The starting design was a 119-residue nanobody, modelled against the HicA protein with all three of its CDR loops touching the target. Residues are numbered sequentially along each chain, not by an antibody scheme. All structures were predicted, and every effect came from comparing those models, with nothing measured.

Target sequence: MNHSHRKVLHSLFAHPIPTNLHLHEVESVLRELGAEIGHSGHGRFTATLAGHHVSLHGGDHGLTRDEVAQVRKALEAAGIAPADFPA

Starting design: QVKLQESGGGLVQPGGSLRLSCASSVPISSFFEMGWYRQAPGKQRELVAGIYLGGATNYADSVKGRFTISRDDAKNTVFLQMNSLTTEDTAVYYCNAIAFIGTIRTEYWGQGTQVTVSS

Predicted starting complex, target first:
């Protein structure tokens, strides 16, 4: 996992929840971990990681707080922590 | 049913290299993560290196730059290339794999292979 993706992973666990995480950055991290990726016809990004489903609305304005929480929950369920990929 | 078989351990001089292999009885694409752990006498088992289904890797700080984990899905095998070995690397090395069926997590371990670094 490159430095940029490690920063995205750490940001997904930051407090307070960041407002500047974009879908393409999160998608890249999820792909490197082996998530199953899908897209709907309405710009929704879907992913499955360790049996947990994530559905994110596409766009350039960043993930919402609830969307970051969804991704964080899936990463935690898969046993992934920021410490596994030191920044 | 799932079996992980390590090989490639042995005795090597400081500064030497070894390549460990972990052969799986099932396709390694069925695992979310595979990795190598080691345990030296009197110490806790520790992660050495991990590799995810999508290709992401992580390493213990003590082995960064010296060890490389890789996978060959066609051979159902994960490798650990160990270079610039020191006596601190002496341990039993265990292969590990994690699978998810839905949300159910299952963990598998090999029997281990001894690596001894001695002058």
């Amino acid at each position: 996992m490159n430095h940029s993706h490690r920063k995205v992973l750490h940001s997904l666990f930051a407090h307070p929840i960041p407002t500047n995480l974009h879908l393409h950055e999160v998608e890249s991290v999820l792909r490197e971990l082996g998530a199953e990726i899908g897209h709907s016809g309405h710009g929704r990004f879907t992913a499955t990681l360790a049996g947990h489903h994530v559905s994110l609305h596409g766009g350039d304005h960043g993930l919402t707080r609830d969307e970051v929480a969804q991704v964080r929950k899936a990463l935690e369920a898969a046993g992934i922590a920021p410490a596994d990929f030191p920044a | 049913q799932v079996k992980l078989q390590e090989s490639g351990g042995g005795l090597v001089q400081p500064g030497g290299s070894l390549r460990l292999s972990c052969a799986s009885s099932v396709p390694i694409s069925s695992f979310f993560e595979m990795g190598w752990y080691r345990q030296a006498p009197g110490k806790q088992r520790e992660l050495v290196a991990g590799i995810y289904l999508g290709g992401a890797t992580n390493y213990a700080d003590s082995v960064k730059g010296r060890f490389t984990i890789s996978r060959d899905d066609a051979k159902n095998t994960v490798f650990l290339q160990m270079n610039s070995l020191t006596t601190e690397d002496t341990a039993v090395y265990y292969c590990n794999a994690i699978a998810f069926i839905g949300t159910i997590r299952t963990e598998y371990w090999g029997q281990g292979t001894q690596v001894t670094v001695s002058s």

In CDR1, the binder's Phe32 lay against the target's Leu49, Ala78 and Ile80. In CDR2, Tyr52 rested on the target's Leu33, Ile80 and Phe85, while Gly55 and Ala56 made backbone hydrogen bonds with the target's helical Glu32. In CDR3, Phe100 met the target's Ala50 and Ala78, and Thr103 met its Gly51 and His52. Each mutant was built on, and compared with, the best design so far, called the reference.

Introducing F32M/G54R gave a steep decline in predicted binding. The binder's Phe32 had occupied a hydrophobic patch, and its Gly54 had just grazed the target's Arg31 through Gly34. The mutant had no reliable placement, so its contacts could not be read. Arginine may have crowded the helix end, but the two substitutions could not be judged separately.

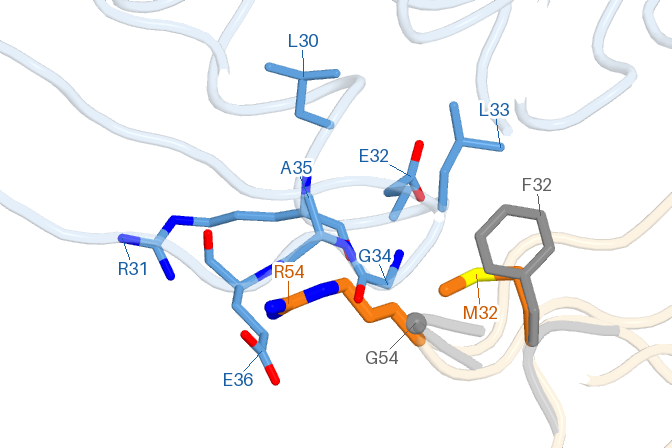
F32M/G54R is overlaid on the reference pose near the target's Arg31 to Gly34, with old side chains gray, new ones orange and target residues blue. These views use one predicted model apiece and draw its polar contacts as dashes; the text follows the consensus of the predictions, so the two can differ.

For F32E, the predicted outcome was a large loss of affinity. The model no longer settled on a binding position. A carboxylate facing the target's Leu49, Ala78 and Ile80 would probably give up water without gaining a charged partner.

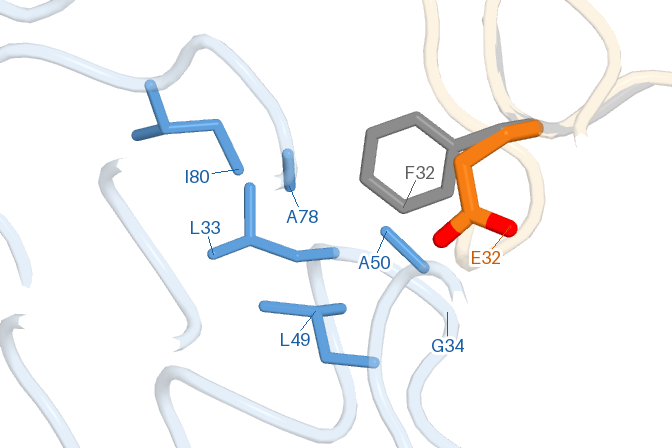
F32E is overlaid on the reference pose beside the target's Leu49, Ala78 and Ile80.

A56M seemed to diminish predicted affinity. The binder's Ala56 had touched the target's Glu32 and Phe85. Methionine kept both contacts and the backbone hydrogen bond, and also reached the target's Leu9 and Leu33. The added contacts did not explain the loss, though a long, flexible side chain may have been costly to accommodate.

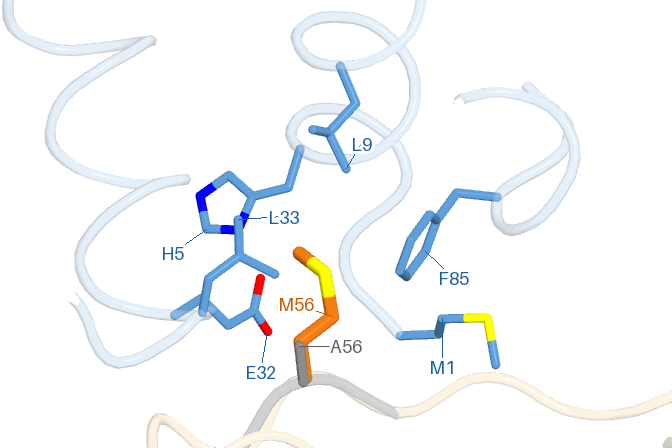
A56M is shown with the target's Leu9, Glu32, Leu33 and Phe85.

With L53G/G54F came a sharp drop in computed binding. The pair removed the CDR2 leucine that lay against the target's Gly34 and put a ring next door, leaving the pose uncertain. Either lost packing or new crowding could have been responsible.

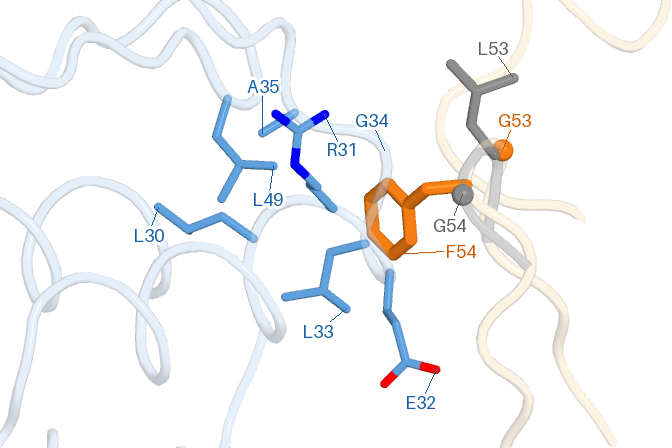
L53G/G54F is overlaid on the reference pose along the target's Arg31 to Gly34.

The prediction for L53I/N58S was a major loss of affinity. The binder's Asn58 had hydrogen-bonded to the backbone of the target's Asp84 and touched Phe85, and the mutant yielded no dependable pose. Serine may have been too short for that bond, or isoleucine's early branch may have fitted poorly against the target's Gly34.

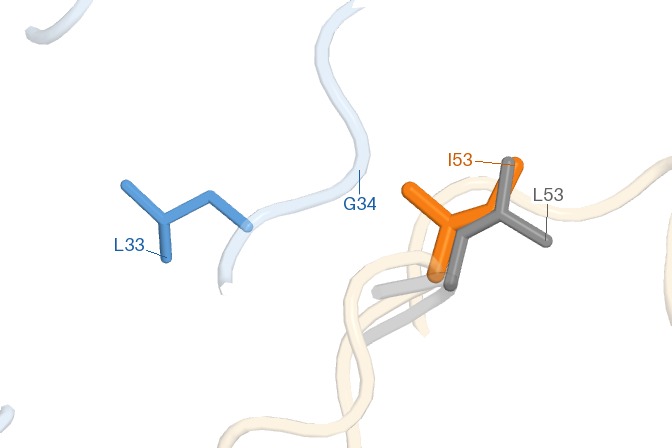
L53I is overlaid on the reference pose beside the target's Leu33 and Gly34.

G54F alone appeared to weaken predicted affinity greatly. The light contact between the binder's glycine and the target's helix end gave way to an unresolved pose, so this substitution was damaging even with Leu53 intact. Glycine needs little room and permits unusual backbone angles, and either property might have mattered here.

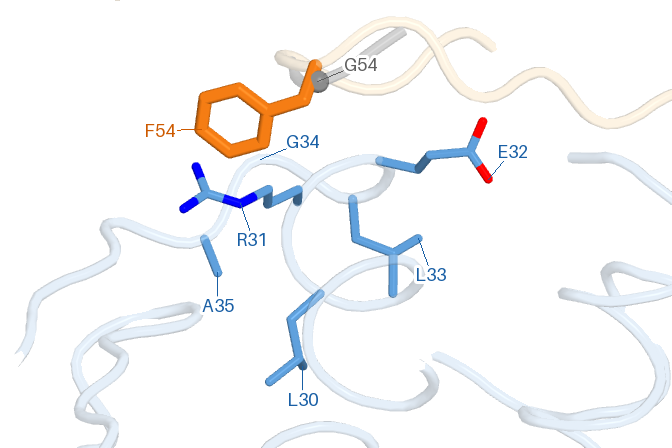
G54F is overlaid on the reference pose near the target's Arg31 to Gly34.

Making L53Y brought a large decline in modelled binding. Tyrosine still lay against the target's Gly34, as leucine had, so the contacts offered no explanation. Keeping a contact evidently did not guarantee an equally good fit.

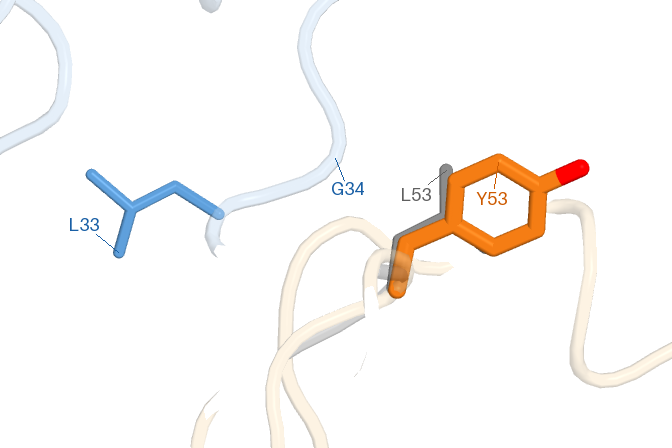
L53Y is shown beside the target's Leu33 and Gly34.

For F100Q, the computed result was a heavy loss of affinity. The CDR3 ring had covered the target's Ala50 and Ala78, and with glutamine the binder could not be placed with confidence. Those methyl groups probably suited a broad nonpolar face better than a flexible amide.

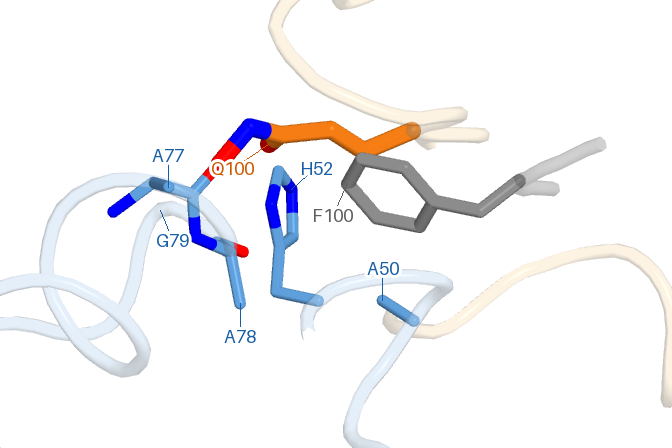
F100Q is shown near the target's Ala50 and Ala78.

Y52W seemed to leave predicted affinity intact. Tryptophan touched the same target residues as the binder's Tyr52, namely Leu33, Ile80 and Phe85. In this background the larger ring apparently fitted without adding anything, and tyrosine was retained.

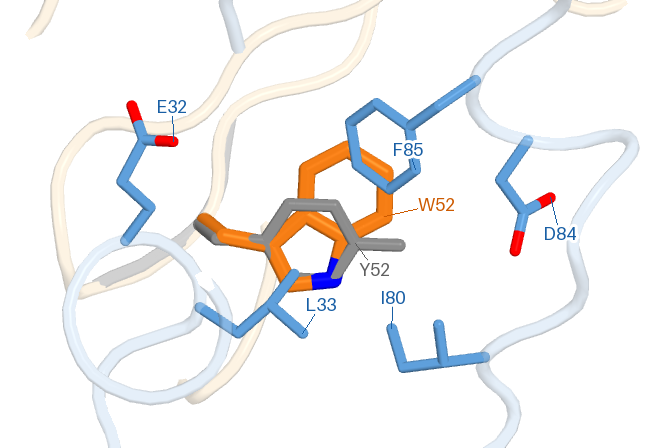
Y52W is shown against the target's Leu33, Ile80 and Phe85.

Introducing F32S/F100P led to a severe fall in predicted binding. Both rings that had flanked the target's Ala78 were gone, and no trustworthy pose remained. Lost hydrophobic surface was a likely cause, and proline may also have distorted CDR3, but their shares were unknown.

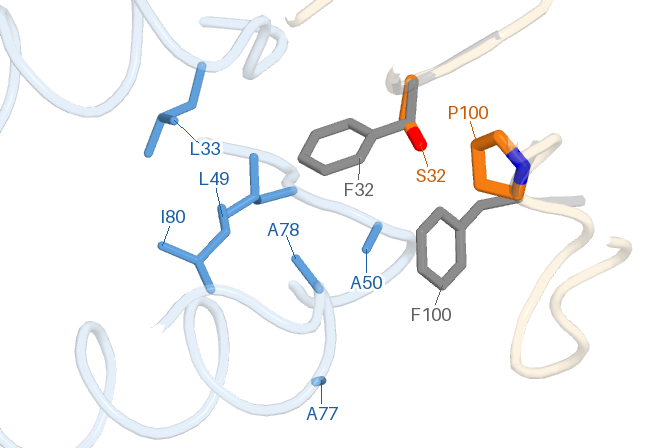
F32S/F100P is overlaid on the reference pose near the target's Leu49, Ala50, Ala78 and Ile80.

For F32L, the predicted outcome was a gain of affinity. The binder's new leucine kept the contact with the target's Leu49, gave up Ala78 and Ile80, and picked up Gly34. Since glutamate had fared so badly here, the position seemed to need hydrophobic character, with a compact branched side chain perhaps seating better than a ring. This mutant became the reference.

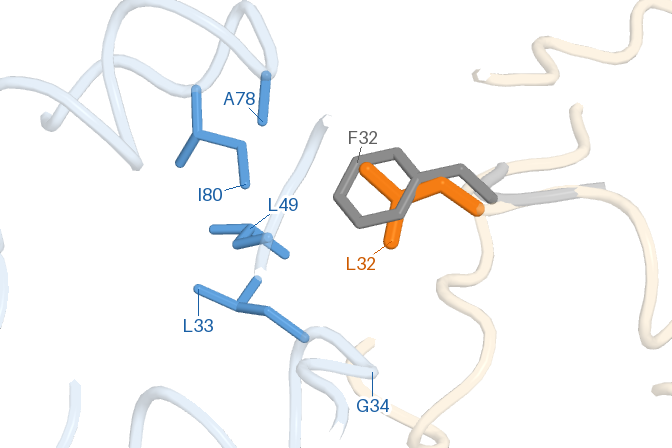
F32L is shown among the target's Gly34, Leu49, Ala78 and Ile80.

Y52W, now on the Leu32 background, appeared to reduce predicted affinity sharply. Tyrosine had still contacted the target's Leu33, Ile80 and Phe85, but tryptophan left the binder without a convincing position. The same substitution had been neutral alongside Phe32. Both binder positions had originally touched the target's Ile80, so changing one may have altered what the other could tolerate.

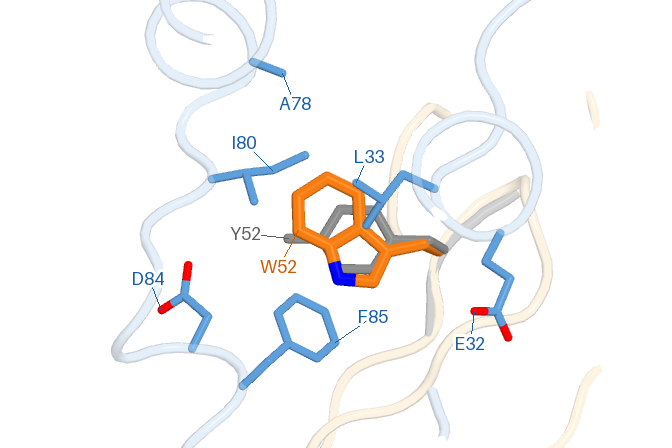
Y52W is overlaid on the reference pose by the target's Leu33, Ile80 and Phe85.

Y52H produced a large decline in computed binding. Again the model found no consistent placement. The binder's histidine, smaller and more polar than tyrosine, would probably have covered the target's Leu33, Ile80 and Phe85 less well.

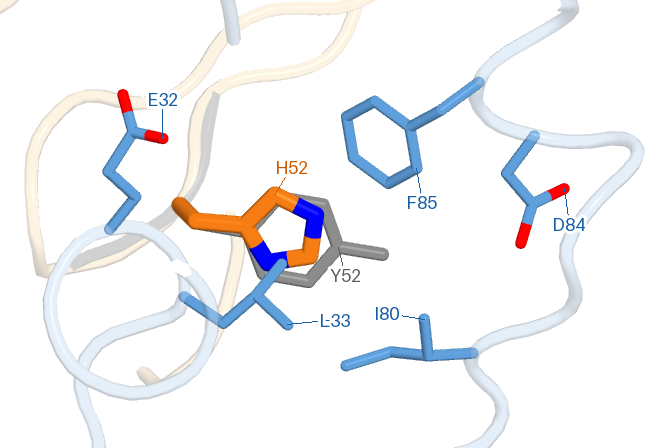
Y52H is overlaid on the reference pose facing the target's Leu33, Ile80 and Phe85.

The prediction for I104T was a gain of affinity. Neither isoleucine nor threonine at this CDR3 position made lasting contact with the target, so direct packing could not account for it. Threonine keeps the branched shape while being more polar, which might have suited the loop's conformation or exposure to water. The substitution joined F32L in the reference.

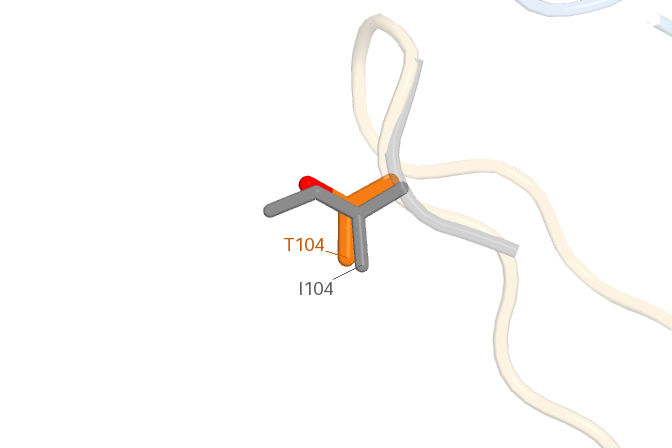
I104T is shown with no target residue close enough to draw.

S30R/E33K seemed to enhance predicted affinity. Neither CDR1 position touched the target consistently, before or after. Together the substitutions made the binder more positive, which might have affected loop shape or longer-range attraction to acidic target residues. The contacts did not settle this, and neither substitution could be credited alone. Both were carried forward.

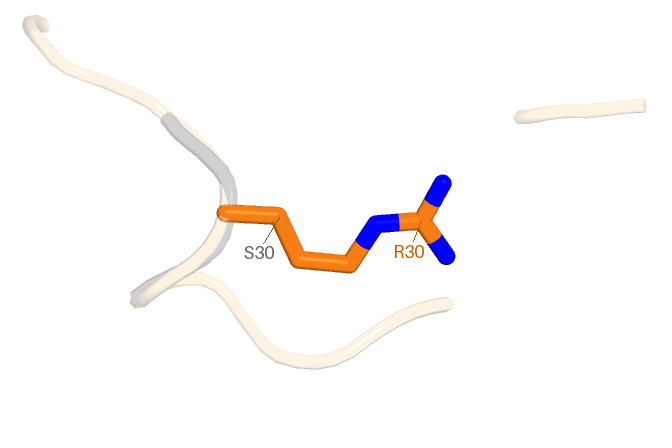
S30R is shown with no target residue near enough to appear.

Introducing G54L gave a pronounced decline in modelled binding. The binder's glycine had skimmed the target's Arg31 through Gly34, and leucine left no credible pose. That matched the results with phenylalanine and with the arginine-containing pair, suggesting that this turn had little tolerance for a bulky side chain.

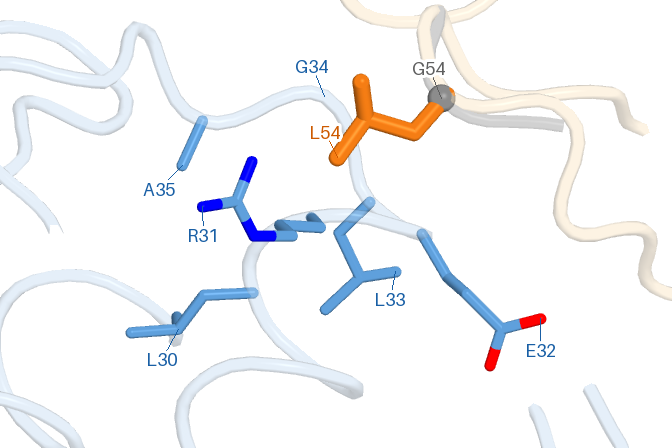
G54L is overlaid on the reference pose next to the target's Arg31 to Gly34.

The best design overall carried S30R/F32L/E33K/I104T. It was predicted to bind far better than the start, with a confidently modelled interface.

Final design: QVKLQESGGGLVQPGGSLRLSCASSVPISRFLKMGWYRQAPGKQRELVAGIYLGGATNYADSVKGRFTISRDDAKNTVFLQMNSLTTEDTAVYYCNAIAFIGTTRTEYWGQGTQVTVSS

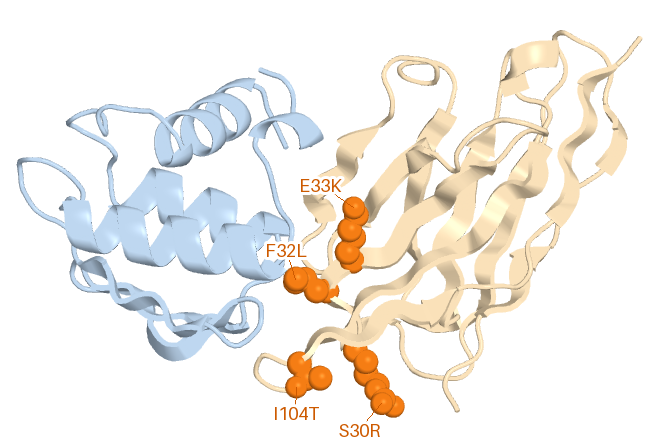
The whole final complex is shown with the target pale blue, the binder pale orange and the side chains that differ from the start as orange spheres.

CDR2 kept its original packing and hydrogen bonds. In CDR3, Gly102 now made a backbone hydrogen bond with the target's Gly51, and Thr103 touched Gly51 but no longer His52. These shifts could not be assigned to any one substitution.

Against HicA, the predictions favored well-fitted hydrophobic side chains around a CDR2 held by hydrogen bonds. On the binder, that meant leucine at 32 against the target's Gly34 and Leu49, tyrosine at 52 over Leu33, Ile80 and Phe85, leucine at 53 against Gly34, and phenylalanine at 100 over Ala50 and Ala78. They also favored keeping the binder's Gly54, Gly55 and Ala56 small beside the target's Glu32, although Gly55 was never varied. The binder's Asn58 supplied a bond to the target's Asp84 backbone, but was changed only in a pair. Away from direct contact, Thr104 and the Arg30/Lys33 combination were preferred.

The changes to avoid in the binder were charged or more polar replacements at 32, 52 and 100, tyrosine at 53, bulk at 54 or 56, and tryptophan at 52 once Leu32 was present.